# Designing a minibinder against brassinosteroid insensitive 1-associated receptor kinase 1

Target sequence: MLNLGNNNLSGTIPNSIGFLADLQSLNLYGNKFSGQIPFSIQNCTQLVKLDLSSNNLDGSVPTWIGTSLSKLKFLILRSNKLSGEISSALCQLSSLQILDLSDNRFTGIIPWCVTISLQ

Starting binder: MTWDELRKIIIDLSEQGEIGAPVWLNRNKDNPDDPSVGVSPEATKEEREILERLYNQYKKDNQ

Backbone model:
Amino acid sequence: MLNLGNNNLSGTIPNSIGFLADLQSLNLYGNKFSGQIPFSIQNCTQLVKLDLSSNNLDGSVPTWIGTSLSKLKFLILRSNKLSGEISSALCQLSSLQILDLSDNRFTGIIPWCVTISLQ
Amino acid sequence: MTWDELRKIIIDLSEQGEIGAPVWLNRNKDNPDDPSVGVSPEATKEEREILERLYNQYKKDNQ
Repeated sequence: MLNLGNNNLSGTIPNSIGFLADLQSLNLYGNKFSGQIPFSIQNCTQLVKLDLSSNNLDGSVPTWIGTSLSKLKFLILRSNKLSGEISSALCQLSSLQILDLSDNRFTGIIPWCVTISLQ
Repeated sequence: MTWDELRKIIIDLSEQGEIGAPVWLNRNKDNPDDPSVGVSPEATKEEREILERLYNQYKKDNQ
């Protein structure tokens, strides 16, 4: 587990995080990280929880989250500057329990496989 | 209750195992009055009712 939440960290998330291949929980919540979600996180195939919420991340949600992080149960990306459409690749997350993408700037259709919307 | 409070309650229930079905939480930053909560079609009736009760309380509080 790596938890650096609620710190004043800035810059981009370092690519070296991908060397932590056995990581099951990554929490960088509440920092000032910018740039895109780094590709190297796809090497952390044991991740169960990924919480990057409340940062300044931009770009789209990468499709490799759906294809490489097959054990992921919690994907918490709220309160960033993420944009674009939400890929149907996230439907491949068979263990997913929580998908929180709130307070970003996503557009388009929410993948049907994830949800029945509550009225 | 606020959106942040609703999210925390739902996430806590999922982590405790009270809700096992996947739950989707989304709100566009530019349209905060139109959030969405979704649950997998695999949810049990009980799980759906818990989520519906919470979401209805949220909606009532934010009319």

All structures and outcomes here were computed, so each verdict is a prediction rather than an assay result.

## 1. P22S

In a word, the prediction for P22S was "better". The binder's loop residue P22 had rested against target L96, whereas serine hydrogen-bonded to that residue's backbone. Proline has no hydrogen-bond donor, so serine may have better secured the approach to the binder's first strand. This mutant became the running best.

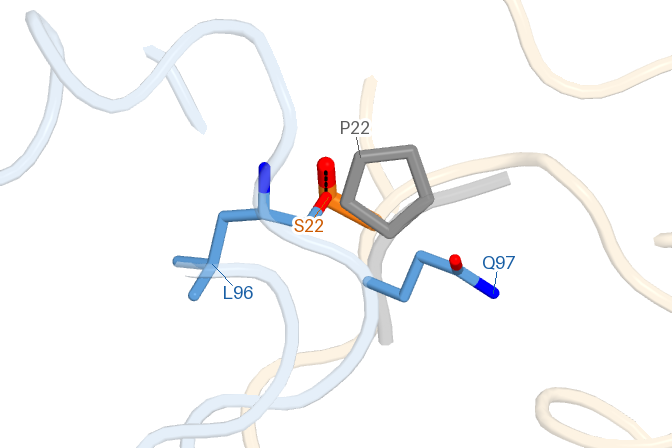
P22S beside target L96 and Q97, with the old side chain gray, the new one orange and target residues blue. Here and below, any dashes link polar atoms that lie close in one sampled model; only those that persist from model to model count as bonds in the text.

## 2. N28L

There was reason to expect that N28L made binding much weaker. The binder's loop asparagine had hydrogen-bonded to the backbone of target F106. Leucine's side chain cannot do that, but the mutant had no reliable pose from which to establish the cause. It was discarded.

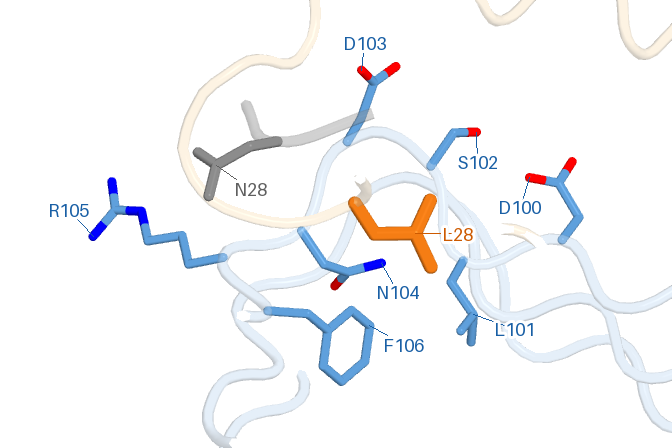
N28L, overlaid on the earlier design's pose, with target D100 through F106.

## 3. G38Y

Placed in the running best, G38Y seemed favorable to predicted binding. Glycine, in the binder's second strand, had only grazed the target. Tyrosine lay against target I110, V114, T115 and S117, probably covering a partly hydrophobic surface that glycine left open. The mutation was kept.

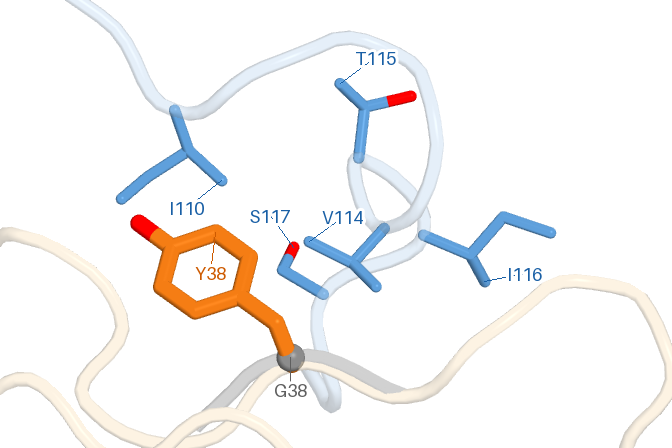
G38Y with target I110 and V114 through S117.

## 4. L25F

The prediction for L25F could be summed up as "neutral". In the binder's first strand, phenylalanine preserved leucine's backbone pairing with target L99 and L101 and its contact with D100. It reached target I98 but lost the backbone bonding to S102, changes that may have cancelled. L25 stayed.

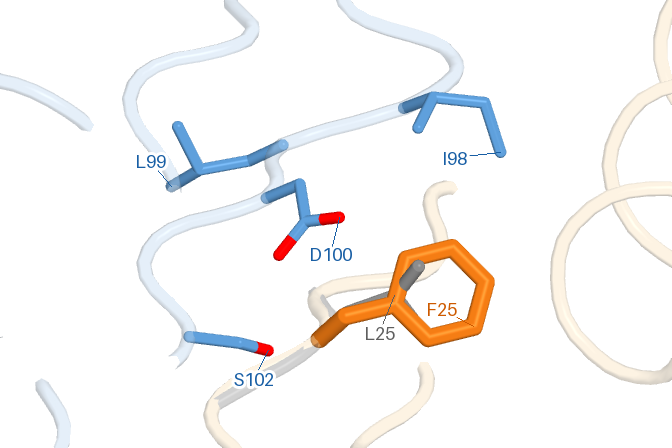
L25F with target I98, L99, D100 and S102.

## 5. K59A

K59A was expected to make binding neither stronger nor weaker. This lysine in the binder's second helix had only brushed target L118 and Q119, and alanine made no lasting contact, suggesting that there was little to lose. The running best was unchanged.

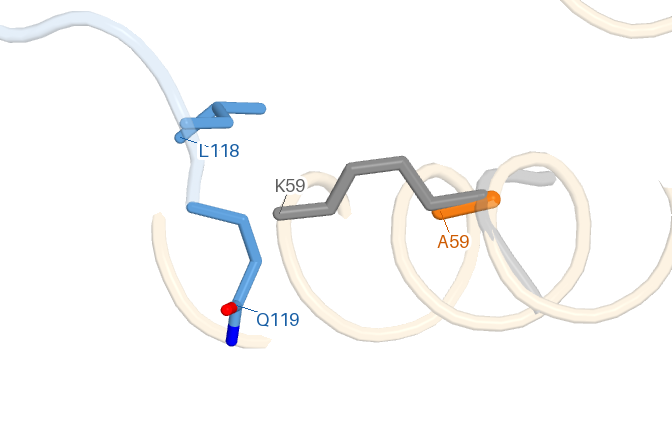
K59A near target L118 and Q119.

## 6. V23L

V23L appeared highly unfavorable to predicted binding. The binder's V23 had paired its backbone with target Q97 and L99, and the mutant could not be placed with confidence. Valine's beta-branched shape suits a strand, so leucine may have disturbed the pairing or fitted the space poorly. V23 was retained.

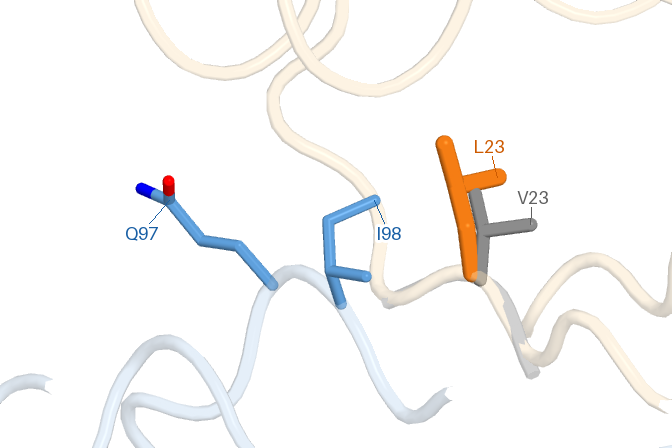
V23L with target Q97 and I98.

## 7. N26L

For N26L, the computed verdict was "better". Asparagine in the binder's first strand had made only glancing contacts, while leucine nestled against target I86, L101 and I110. A nonpolar side chain plausibly suited this hydrophobic patch better than an amide. The mutant became the running best.

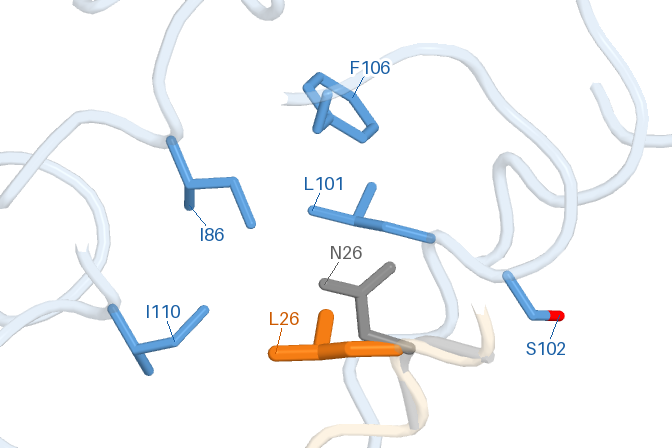
N26L among target I86, L101, S102, F106 and I110.

## 8. R27E

The expectation for R27E was weaker binding. The binder's loop arginine had formed both a salt bridge and a backbone hydrogen bond with target D103. Glutamate lost these, instead bridging to target R78 and touching S102. Binder K29 took up a salt bridge with D103, but the rearrangement apparently did not compensate. R27 stayed.

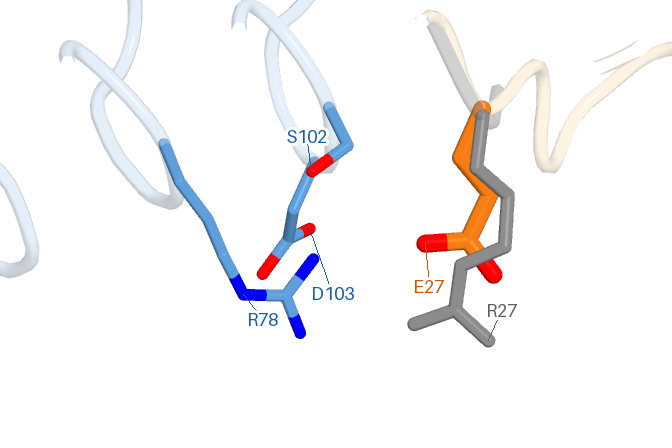
R27E with target R78, S102 and D103.

## 9. L25R

In the running best, L25R looked strongly unfavorable to predicted binding. Arginine kept the strand pairing with target L99 and L101, but lost the backbone bond to S102 and brought positive charge close to target R78. The pose shifted, altering the contacts of the binder's first helix. Since phenylalanine had lost the same bond harmlessly, repulsion was the likelier cause. The mutant was dropped.

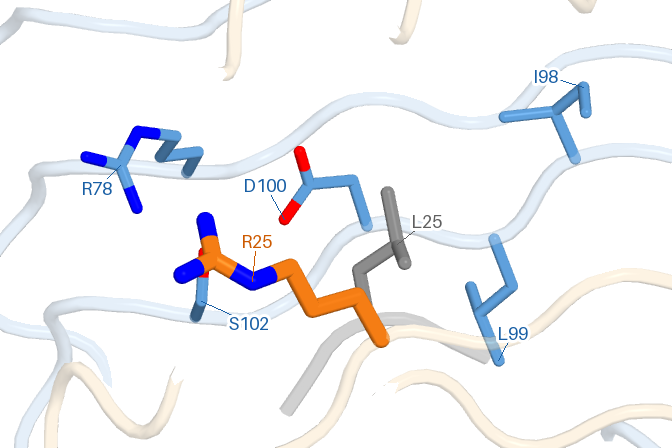
L25R with target R78, I98, L99, D100 and S102.

## 10. Y55F

One word covered the prediction for Y55F: "neutral". Tyrosine in the binder's second helix had leaned on target L118, and phenylalanine touched both L118 and Q119. The hydroxyl seemed dispensable in this setting, and the running best did not change.

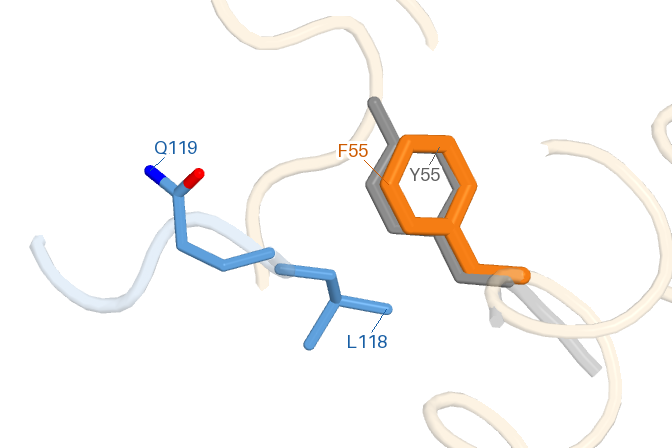
Y55F with target L118 and Q119.

## 11. W3H, R27K and P41W

Together, W3H, R27K and P41W were expected to weaken binding greatly. In the binder, W3 of the first helix had hydrogen-bonded to target S102, R27 had held D103, and loop residue P41 had skimmed C113 and I116. No dependable pose emerged, so the smaller ring, shorter cation and added bulk could not be judged separately. None was kept.

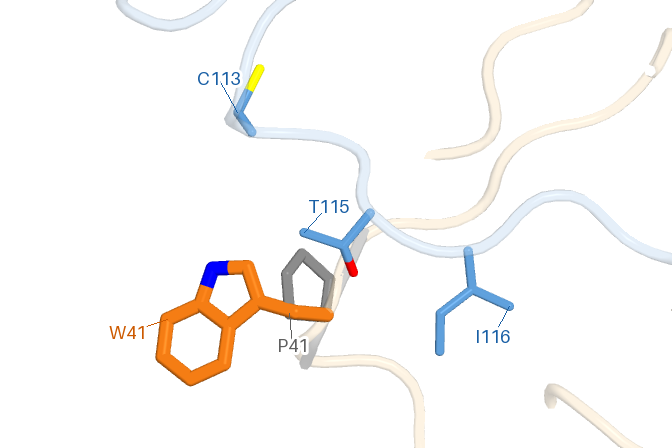
P41W with target C113, T115 and I116.

## 12. I10R

I10R seemed very unfavorable to predicted binding. The isoleucine, in the binder's first helix, had scarcely reached target I98, so its interface contacts did not explain why the mutant lacked a trustworthy pose. Perhaps arginine disrupted the binder's own hydrophobic packing. I10 stayed.

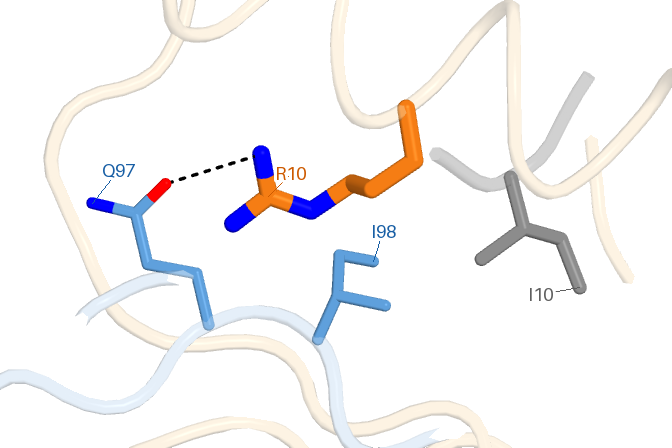
I10R near target Q97 and I98.

## 13. N28L and R48E

The prediction for N28L with R48E came down to "worse". Before and after, binder position 28 only grazed target F106, and position 48, in the second helix, only grazed I116. The contacts offered no explanation. N28L had also fared badly alone, making it a suspect, though R48E was never isolated. Both were discarded.

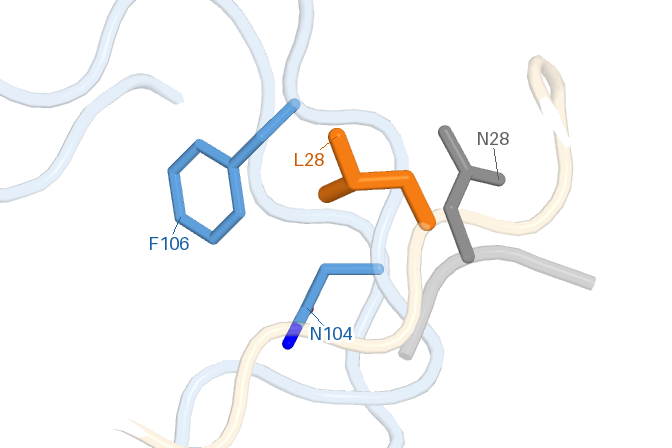
N28L with target N104 and F106.

## 14. W24L

There was reason to expect that W24L left binding about as strong as before. Tryptophan in the binder's first strand had covered target L90, L99, P111, C113 and V114. Leucine kept L99 and V114 and reached L101 and I110, while binder L26 lost touch with I110. The patch apparently accepted either hydrophobic shape, and W24 remained.

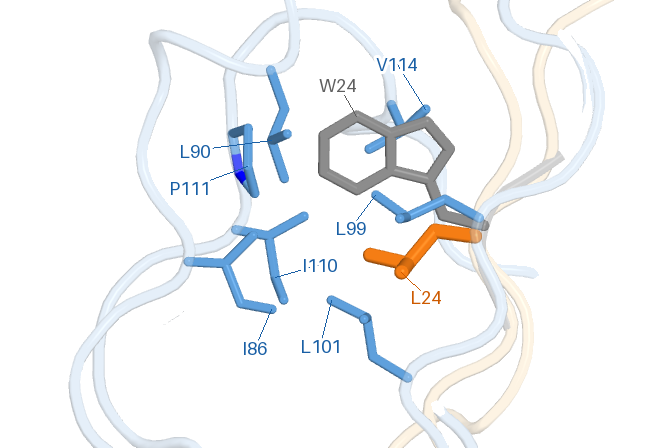
W24L among target I86, L90, L99, L101, I110, P111 and V114.

## 15. G20K, E52Q and Y55F

Added to the running best, G20K, E52Q and Y55F appeared favorable to predicted binding. Binder K20 brushed target Q97, where the loop glycine had made no stable contact. In the second helix, E52 had hardly touched target L118, but Q52 packed against it and hydrogen-bonded to the Q119 backbone. F55 again reached both residues. Glutamine's ability to donate a hydrogen bond may have helped, but the gain could not be assigned to one mutation. All three were carried forward.

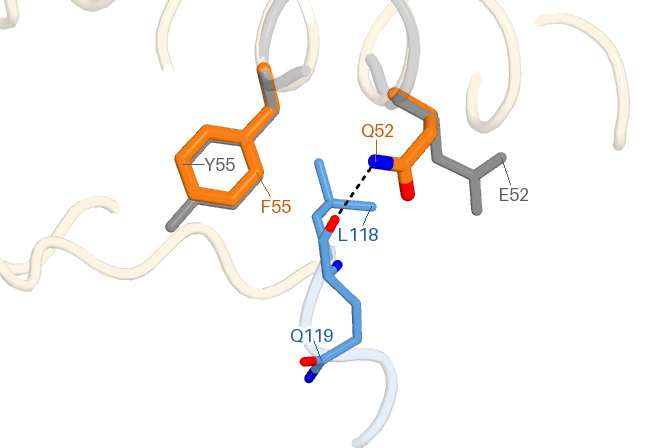
Y55F and E52Q with target L118 and Q119.

## 16. D12K and N28D

The one-word forecast for D12K with N28D was "better". Binder position 12, in the first helix, had no persistent target contact either way. D28 gave up asparagine's hydrogen bond to the target F106 backbone and lay loosely beside N104 and R105. Attraction to R105 was conceivable, but the contacts did not account for the gain, and losing that bond alone could hardly explain the earlier N28L results. This mutant became the running best.

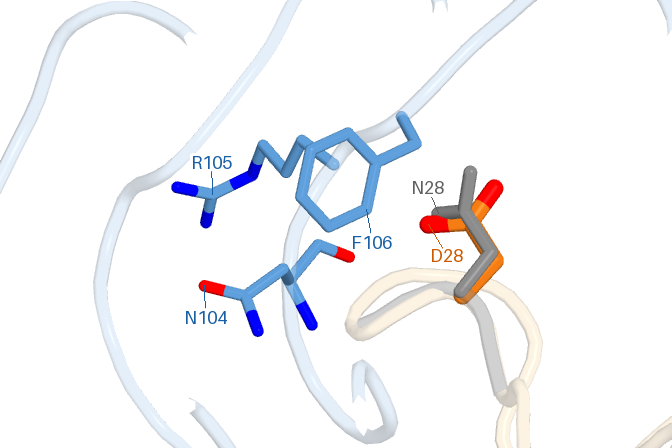
N28D with target N104, R105 and F106.

## 17. L25Q, V39R and P41H

L25Q, V39R and P41H together were expected to make binding far weaker. Binder L25 and V39 had anchored separate strands, with V39 pairing with the target I116 backbone and resting on L118. P41 had been peripheral. Polar replacements may have unsettled the strands, but the mutant gave no credible pose and no single mutation could be blamed. It was rejected.

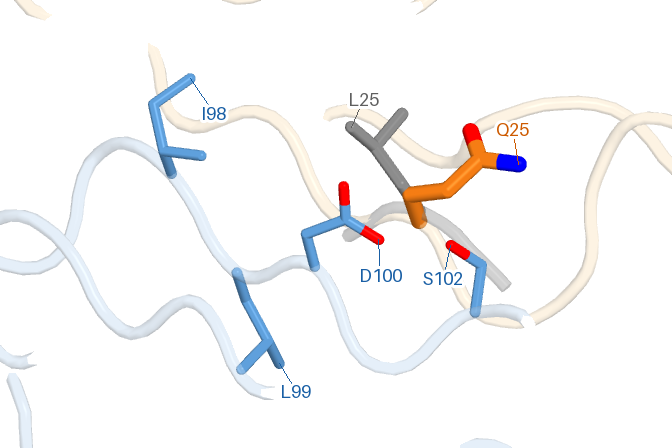
L25Q with target I98, L99, D100 and S102.

## 18. S14Y and L25V

The pairing of S14Y and L25V seemed deeply unfavorable to predicted binding. Binder V25 preserved leucine's contacts. In the first helix, Y14 still touched target Q97 and I98 but altered serine's hydrogen bonding to Q97, while binder W3 moved from S102 toward R78 and D100. The bulky ring may have displaced the helix, although neither mutation was tested alone. Neither was kept.

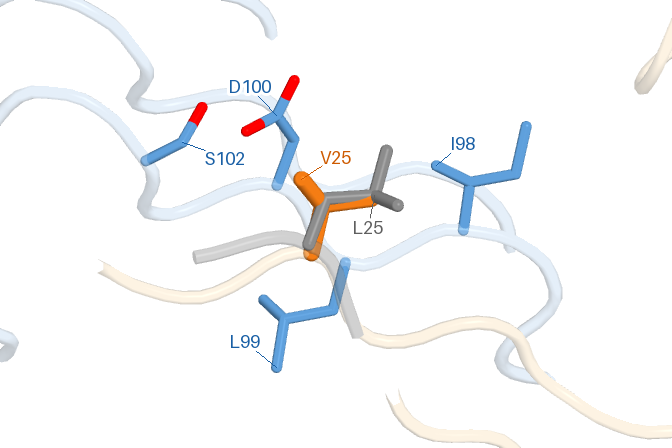
L25V with target I98, L99, D100 and S102.

## 19. F55Y

Put in a word, the prediction for F55Y was "worse". Both rings contacted target L118 and Q119, so the local contacts gave no reason. Farther away, binder K29 lost hydrogen bonds to target N80 and N104, while L26 regained L101 and I110. The reverse swap had been neutral earlier, suggesting that the hydroxyl's effect depended on the surrounding sequence. F55 stayed.

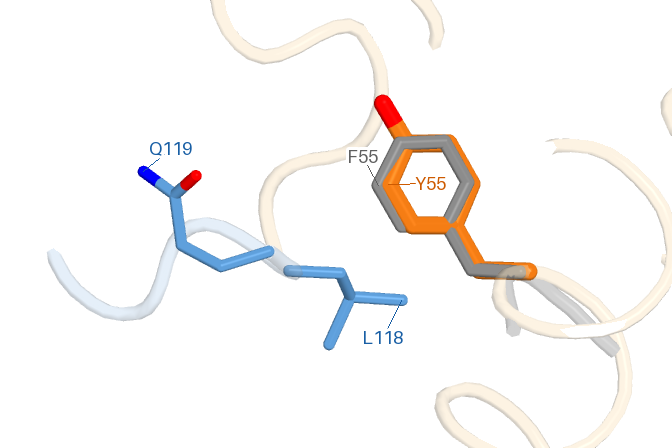
F55Y with target L118 and Q119.

## What the predictions favored

The best design overall was mutant 16, predicted to bind far better than the start, with a confidently modelled interface. It carried D12K, G20K, P22S, N26L, N28D, G38Y, E52Q and Y55F.

Final binder: MTWDELRKIIIKLSEQGEIKASVWLLRDKDNPDDPSVYVSPEATKEEREILQRLFNQYKKDNQ

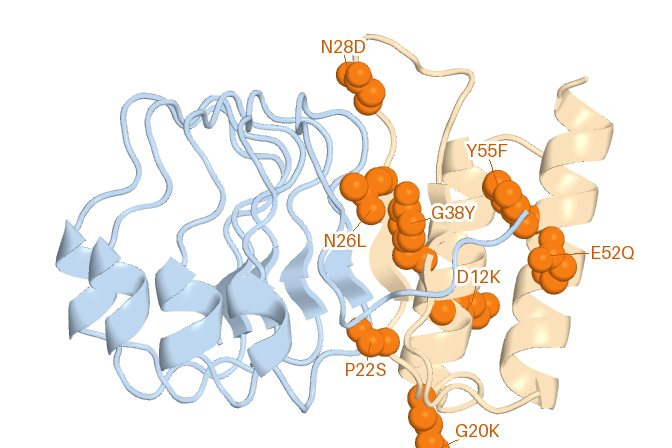
The final complex, with the target pale blue, the binder pale orange and side chains that differ from the start as orange spheres.

The predictions favored a binder that paired its backbone with two target segments: V23 and L25 along target Q97 to S102, and V37 and V39 along I116 to L118. Position 23 preferred valine to leucine, while 25 accepted leucine or phenylalanine. Hydrophobic side chains at 24 and 26 and an aromatic ring at 38 suited the target surface around I86, L99, I110 and V114. Binder Q52 and F55 covered target L118, with K59 appearing dispensable when tested.

Around these, the predictions favored serine at binder position 22 for the target L96 backbone and arginine at 27 for D103. The best design also retained binder S14 against target Q97, and salt bridges from binder R7, E15 and D30 to target D100, K49 and R105, respectively, though none of these was tested alone.

The predictions argued against arginine at binder position 25 near target R78, glutamate at 27, arginine at 10, leucine at 23 or 28, and tyrosine at 55 in the final sequence.